# Tuning a nanobody against NifW

The target is the nitrogen fixation protein NifW from Gammaproteobacteria: MTHVSHGSLAKHKPSTLEHIAQLENMTEVLAYLEIDADRSFVEAHQQQLMRRFNGYLILSKADDWFSCRRALKNAYCRIQRTNTNLQTGRQACRGCTSCERR

The starting nanobody is: DVQLQASGGGSVQAGGSLRLSCVASQNNLALYKFGWYRQVPGSQRERVALIWLLVTIYAGSVEGRFTISRDNAKNSIYLQMNNLKPEDSAVYYCRALNYGEYWGQGTQVTVSS

Computed backbone of the complex, before any changes:
């Protein structure tokens, strides 16, 4: 039920999505969602990561910190597999290890 | 790159309304973050509205008067501006915020007192 609404109240605390919307880059989003990620990889694939993250957010209707974190973990692992050319599909992406820690 | 074309500016009296449009070259606009910005000569550009997913965020000076929206079928982002004030006079720009930033041409808004 939590909708991100047009805020007219000075004291309204931002929702998770409102907070993420104001961040400048995916490195800041990963830090906010406490996901350990390879900085150089993120910088090199920022647009792909952002699009995949947004797509997962839409599909899962994520709106809280935990669901947004899950969406970004999934997106990060997905683009790592895609962009590191994993030969067997059995190789764990580097970010998946951080996703396991909670 | 997402190319953006802003239009809809013009002159209005204070209290009037205008609707700005920004047409994007890409489809699937739901996957992108968009912003409307404005600039008065001699000042820095100011973000007035942002839309991402279902989130909208407004500058305090325009909150309650401006509404940003997205129409995916028309590949367009809109800024509905109501109860305009002379202080809203500026060149308005739309921008895709997908971390590869492209500024389209602006559209002039002039509000007479």
């Amino acid at each position: 039920m939590t909708h991100v609404s047009h805020g007219s109240l000075a004291k309204h605390k931002p929702s998770t999505l409102e907070h993420i919307a104001q961040l400048e880059n995916m490195t800041e989003v990963l830090a906010y969602l406490e996901i350990d990620a390879d900085r150089s990889f993120v910088e090199a694939h920022q647009q792909q990561l952002m699009r995949r993250f947004n797509g997962y957010l839409i599909l899962s209707k994520a709106d809280d910190w935990f669901s947004c974190r899950r969406a970004l973990k999934n997106a990060y692992c997905r683009i790592q597999r895609t962009n590191t050319n994993l030969q067997t599909g059995r190789q764990a992406c580097r970010g998946c290890t951080s996703c396991e820690r909670r | 790159d997402v190319q953006l074309q802003a239009s809809g500016g013009g002159s209005v009296q204070a209290g009037g309304s205008l609707r700005l449009s920004c047409v994007a070259s890409q489809n699937n606009l739901a996957l992108y973050k968009f912003g409307w910005y404005r600039q008065v000569p001699g000042s820095q550009r100011e973000r007035v509205a942002l839309i991402w997913l279902l989130v909208t965020i407004y500058a305090g000076s325009v909150e309650g008067r401006f509404t940003i929206s997205r129409d995916n079928a028309k590949n367009s982002i809109y800024l509905q501006m109501n109860n305009l004030k002379p202080e809203d006079s500026a060149v308005y720009y739309c921008r895709a915020l997908n971390y590869g930033e492209y500024w389209g041409q602006g559209t002039q808004v002039t509000v007479s007192s």

The site spans two helical stretches of the target, L17 to Q22 and Q46 to I58, plus loop residues L23 and E24. All structures and binding outcomes here come from computation, not measurement.

Numbering is sequential along each chain, with no antibody scheme. Every mutation is in the binder, and each step is compared with the baseline, the best design so far.

## 1. L50Y

Binder L50, in CDR2, grazes target A21. True or false: L50Y would outperform the baseline?

Prediction: False, it does far worse. No reliable pose emerges, perhaps because the ring is too bulky here.

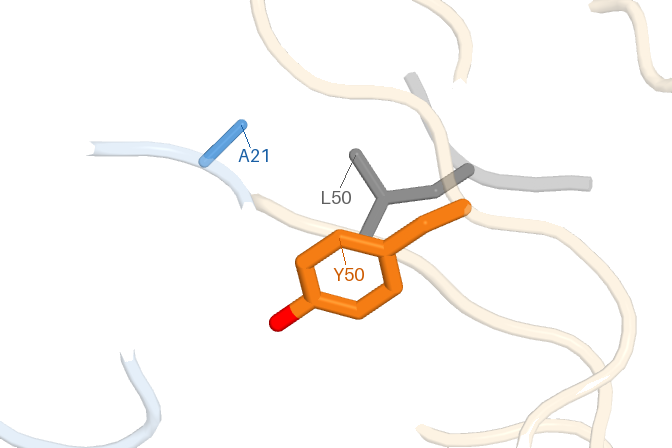
L50Y beside target A21, with the old side chain gray, the new one orange and target residues blue. Only one of the repeated predictions is pictured each time, with dashes for its possible hydrogen bonds; the description keeps to bonds found in a majority of the models.

## 2. Y99G

Binder Y99, in CDR3, rests against target E24, N25, M26, Q46 and M50. Is Y99G favourable or unfavourable for binding?

Prediction: Favourable, and it becomes the baseline. Glycine only brushes target Q46, Q47 and M50, but the pose shifts. Binder R47 now hydrogen-bonds to target Q22, binder L50 packs against target A21, and binder R95 forms a salt bridge with target E24, while binder Y32 and N98 lose some packing. Removing the ring may let the nanobody settle better.

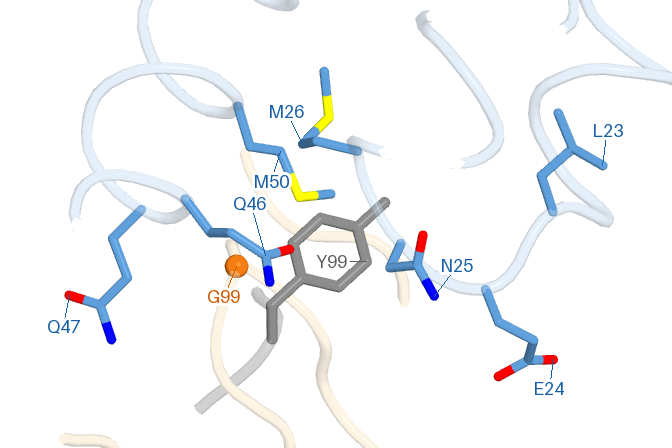
Y99G with target E24, N25, M26, Q46, Q47 and M50.

## 3. L31V, K33R, L53K and Y102W

Binder L31 contacts target R51 and N54, and binder K33 hydrogen-bonds to the backbone of target A21 and L23. Binder L53 lies against target N54, L57 and I58, and binder Y102 hydrogen-bonds to target Q47. Is this set affinity-enhancing, affinity-reducing or neutral?

Prediction: Strongly affinity-reducing. The model finds no convincing pose, and no single mutation can be blamed.

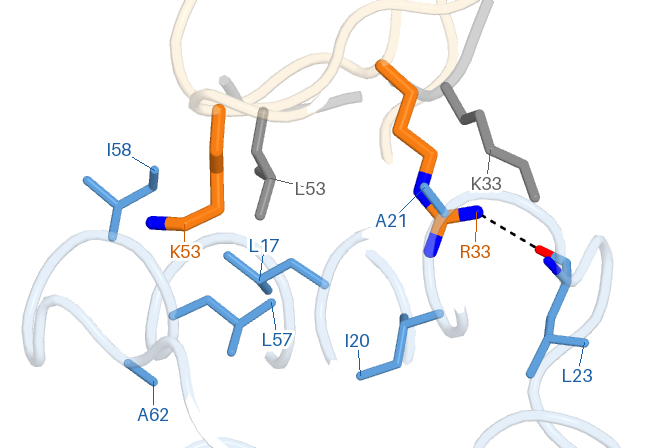
K33R and L53K with target A21, L23, L57 and I58.

## 4. L50M

Binder L50 now packs against target A21. Is L50M beneficial, detrimental or neutral?

Prediction: Detrimental. Methionine keeps that contact, so the contacts do not explain the loss. Given the tyrosine result too, leucine's compact, branched shape may fit best.

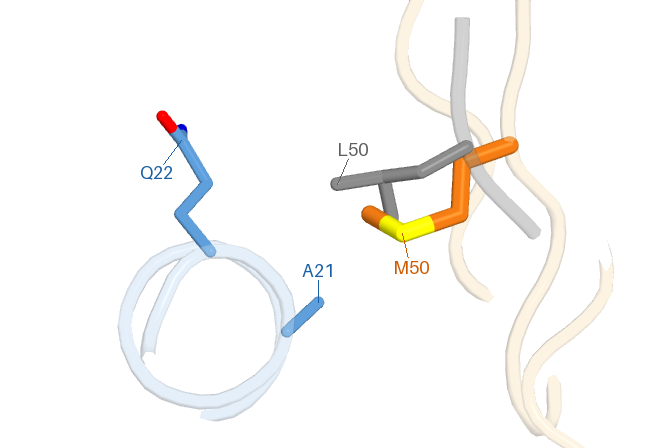
L50M with target A21 and Q22.

## 5. R95M

Binder R95, in CDR3, pairs with the charge of target E24. What is the expected outcome of R95M?

Prediction: Likely impaired. Methionine makes no lasting contact, and binder R47 loses its hydrogen bond to target Q22. The cost may come from the combined loss rather than the salt bridge alone.

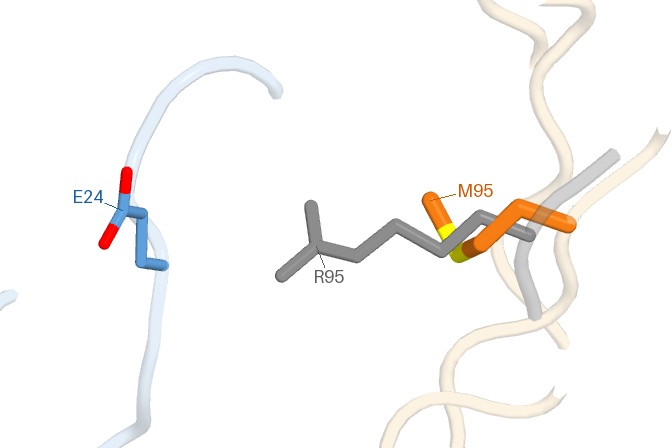
R95M with target E24.

## 6. Y102R

Binder Y102, in CDR3, hydrogen-bonds to target Q47. True or false: Y102R would outperform the baseline?

Prediction: False, it underperforms. Arginine finds no steady partner. Binder N98 regains packing with target M50, but binder R47, I57 and R95 lose contacts with target Q22, E18 and E24, respectively. The tyrosine may steady the wider interface.

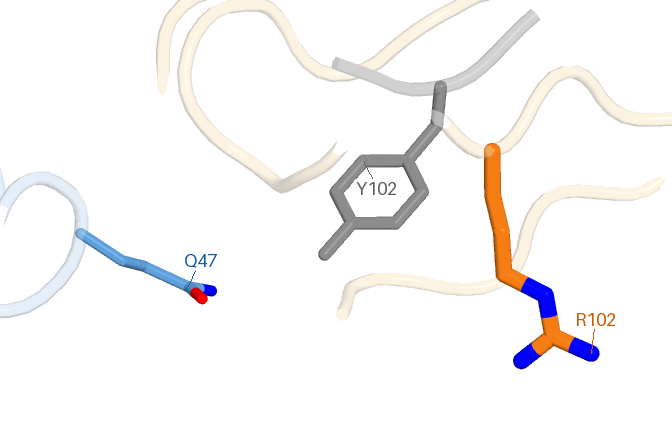
Y102R with target Q47.

## 7. N98D

Binder N98, in CDR3, sits against target Q47. Is N98D favourable or unfavourable?

Prediction: Favourable, and it is carried forward. Aspartate keeps the packing, hydrogen-bonds to target Q47 and forms a salt bridge with target R51. The likely benefit is a complementary charge with almost no change in size.

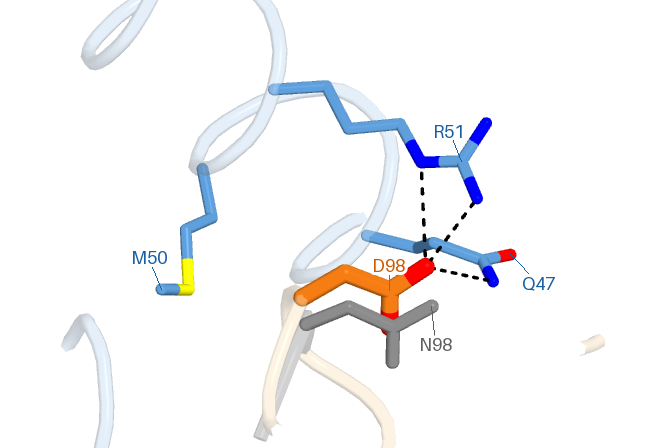
N98D with target Q47, M50 and R51.

## 8. A30I, K33T, W52Y and I57L

Binder A30 grazes target N54 and I58, and binder K33 bonds to the target backbone. Binder W52 covers target L17, I20, A21, F53, N54 and L57, hydrogen-bonding to N54. Binder I57 meets target E18 and Q22. Is this set affinity-enhancing, affinity-reducing or neutral?

Prediction: Roughly neutral, so the baseline stays. In a shifted pose, binder I30 packs against target I58, and binder T33 loses the backbone bonds. Binder Y52 retains target I20, A21 and N54, and binder L57 keeps both partners. Gains and losses may cancel.

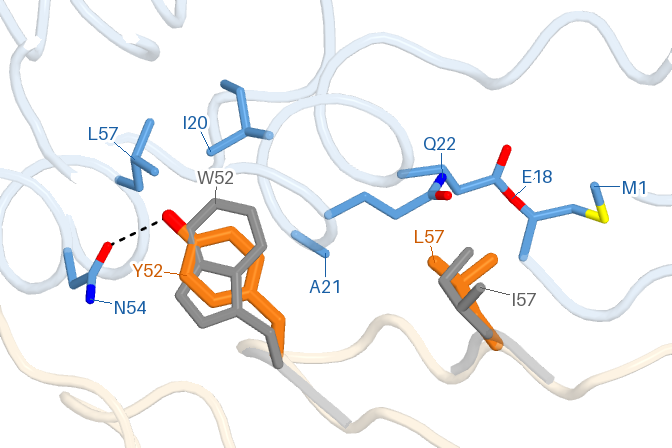
W52Y and I57L with target E18, I20, A21, Q22 and N54.

## 9. Y32F, W52Y, L54T and G100L

Binder Y32, in CDR1, hydrogen-bonds to target R51, and binder W52 spans both target helices. Binder L54 and G100 have no steady contacts. Is this set beneficial, detrimental or neutral?

Prediction: Beneficial, and all four enter the baseline. Binder L100 packs against target Q47, while binder Y52 keeps target I20, A21 and the N54 hydrogen bond. Binder F32 only brushes target R51, which now bonds to binder Q26, and binder T54 grazes target L17. The new packing may outweigh binder E101 approaching like-charged target E24, but no mutation can be credited alone.

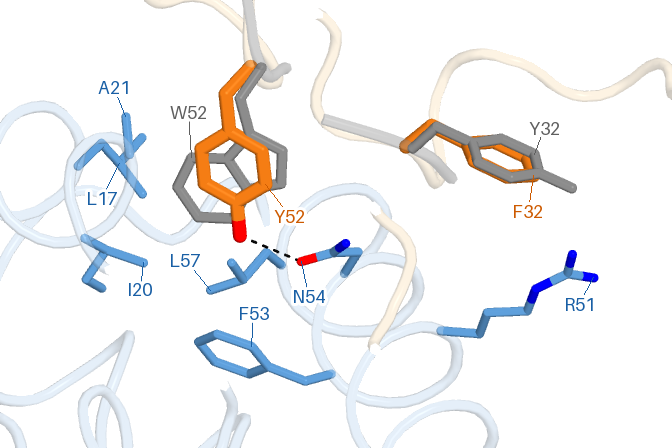
W52Y and Y32F with target I20, A21, R51 and N54.

## 10. A30G, L31K, K33G and Y52G

Binder A30 skims target I58, binder L31 and Y52 hold target N54, and binder K33 bonds to target A21 and L23. What is the expected outcome of these four mutations?

Prediction: Likely much impaired. The pose is different, positions 30, 31 and 33 lose steady contact, and binder G52 merely grazes target A21. Too many anchors probably disappear together.

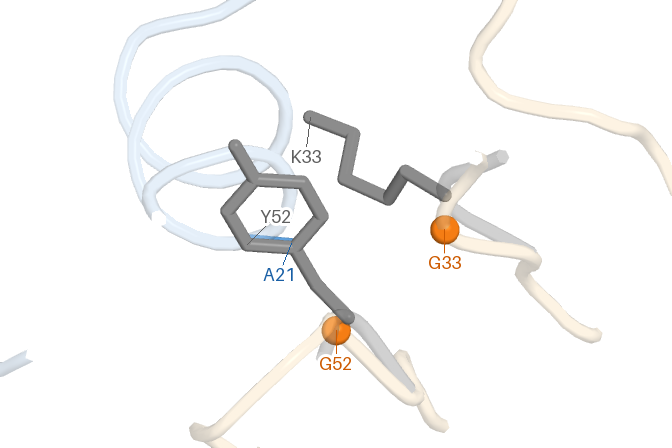
Y52G and K33G near target A21, with the old binder laid onto the new pose.

## 11. F32I

Binder F32 lightly touches target R51. True or false: F32I would outperform the baseline?

Prediction: False, the two roughly tie, and F32 stays. Isoleucine packs against target R51, and binder L97 against target E24, with no clear gain. A ring seems optional here.

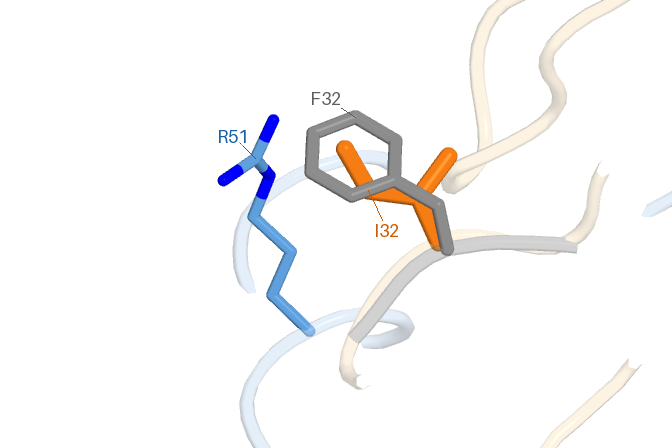
F32I with target R51.

## 12. L31Y, F32W, Y52M and G99L

Binder L31 and Y52 hydrogen-bond to target N54, binder F32 brushes target R51, and binder G99 skims target Q46, Q47 and M50. Is this set favourable or unfavourable?

Prediction: Very unfavourable. The pose shifts, and both bonds to target N54 vanish. Binder W32 and D98 pack against target M50, but binder Q26, R95 and D98 lose polar links to target R51, E24 and Q47, respectively. Added bulk may displace the loops, though the cause is not isolated.

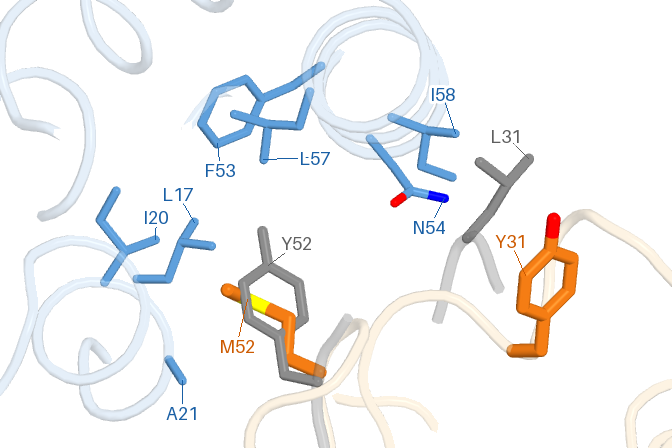
Y52M and L31Y with target I20, A21 and N54.

## 13. Y52V

Binder Y52, in CDR2, packs against target I20, A21 and N54 and hydrogen-bonds to N54. Is Y52V affinity-enhancing, affinity-reducing or neutral?

Prediction: Affinity-reducing. Valine retains only target A21. It probably lacks the reach and polar group with which tyrosine and tryptophan bridge the helices.

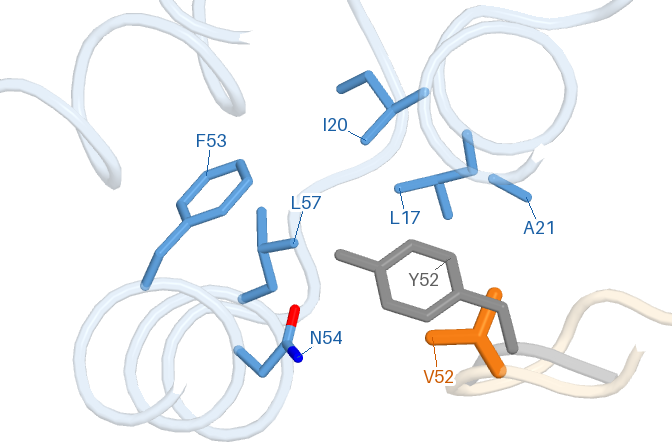
Y52V with target I20, A21 and N54.

## 14. Q26A

Binder Q26, in CDR1, hydrogen-bonds to target R51. Is Q26A beneficial, detrimental or neutral?

Prediction: Neutral, and Q26 stays. Alanine loses the bond, which may matter little because binder D98 already pairs with that arginine.

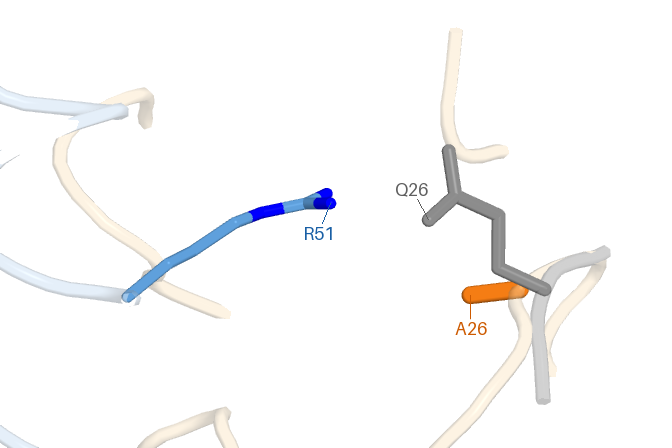
Q26A with target R51.

## 15. R95F

Binder R95 still forms its salt bridge with target E24. What is the expected outcome of R95F?

Prediction: Likely comparable, and R95 stays. Phenylalanine makes no steady contact, but binder L97 gains packing with target M50, which may compensate. Unlike R95M on an earlier baseline, this suggests the salt bridge is dispensable.

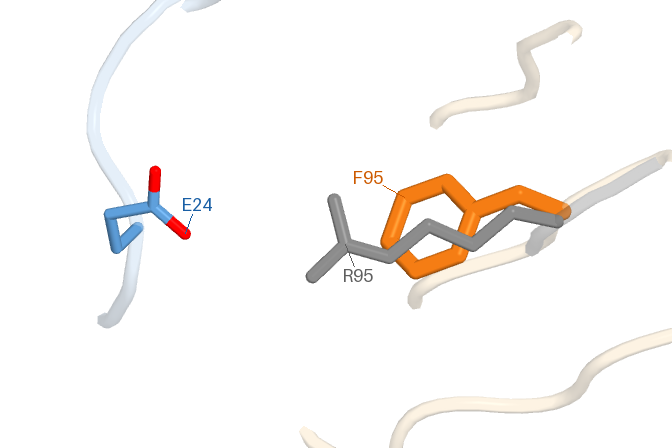
R95F with target E24.

## 16. L53D

Binder L53, in CDR2, lies against target L57 and I58. True or false: L53D would outperform the baseline?

Prediction: False, they are about level, and L53 stays. Aspartate only grazes target L17, I58 and A62. Binder Y52 picks up target L57, possibly offsetting the lost hydrophobic contact.

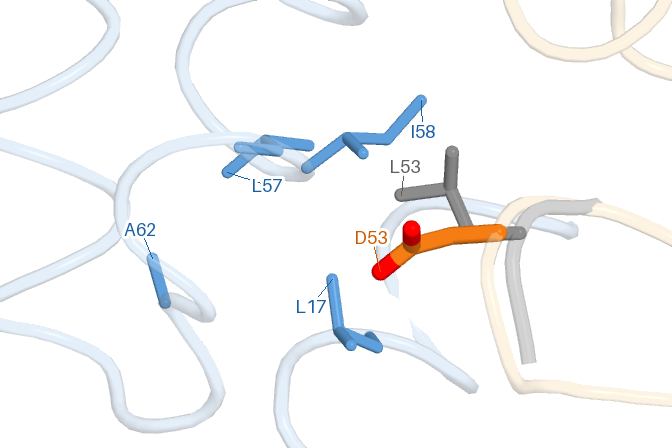
L53D with target L17, L57, I58 and A62.

## 17. L31F

Binder L31, in CDR1, packs against target N54 and bonds to it through the backbone. Is L31F favourable or unfavourable?

Prediction: Neither; it looks neutral, and L31 stays. Phenylalanine packs against target G55 and I58 instead. The backbone bond survives and may matter more than the side chain.

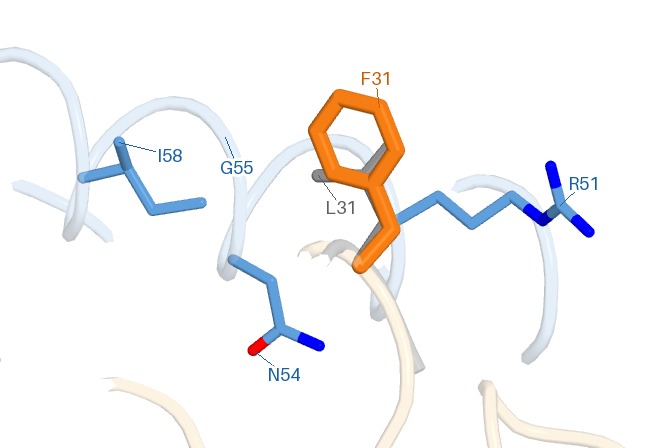
L31F with target N54, G55 and I58.

## What this target wants

The best design, from step 9, carries Y32F, W52Y, L54T, N98D, Y99G and G100L. It has a confidently modelled interface and is predicted to bind far better than the start.

Its sequence is: DVQLQASGGGSVQAGGSLRLSCVASQNNLALFKFGWYRQVPGSQRERVALIYLTVTIYAGSVEGRFTISRDNAKNSIYLQMNNLKPEDSAVYYCRALDGLEYWGQGTQVTVSS

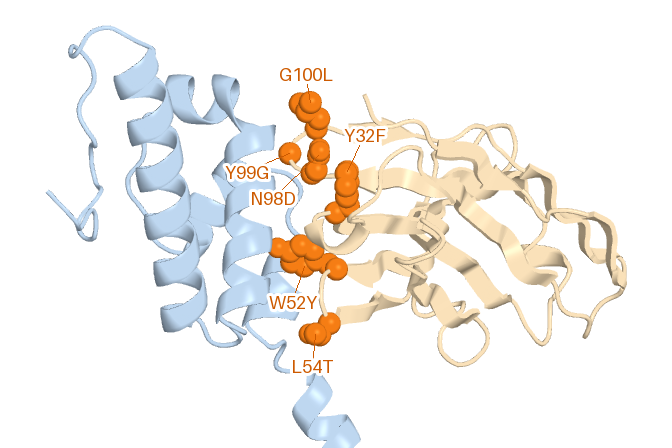
The final complex, with the target pale blue, the binder pale orange and side chains that differ from the start as orange spheres.

The predictions favor tyrosine or tryptophan at binder position 52, covering target I20 and A21 and hydrogen-bonding to target N54. Binder leucine 50 suits the spot beside target A21. In CDR3, they favor aspartate at 98 facing target R51 and Q47, glycine at 99, and tyrosine at 102 bonding to target Q47.

Binder L31's backbone bond, K33's bonds to the target backbone and L100's packing also support the modelled interface, though their separate worth is untested. Binder positions 26, 31, 32 and 53 each tolerate the single substitution tried, while 95 accepts phenylalanine but, on an earlier baseline, not methionine.

The predictions argue against tyrosine or methionine at binder position 50, valine at 52, arginine at 102, and combinations that strip away both hydrogen bonds to target N54.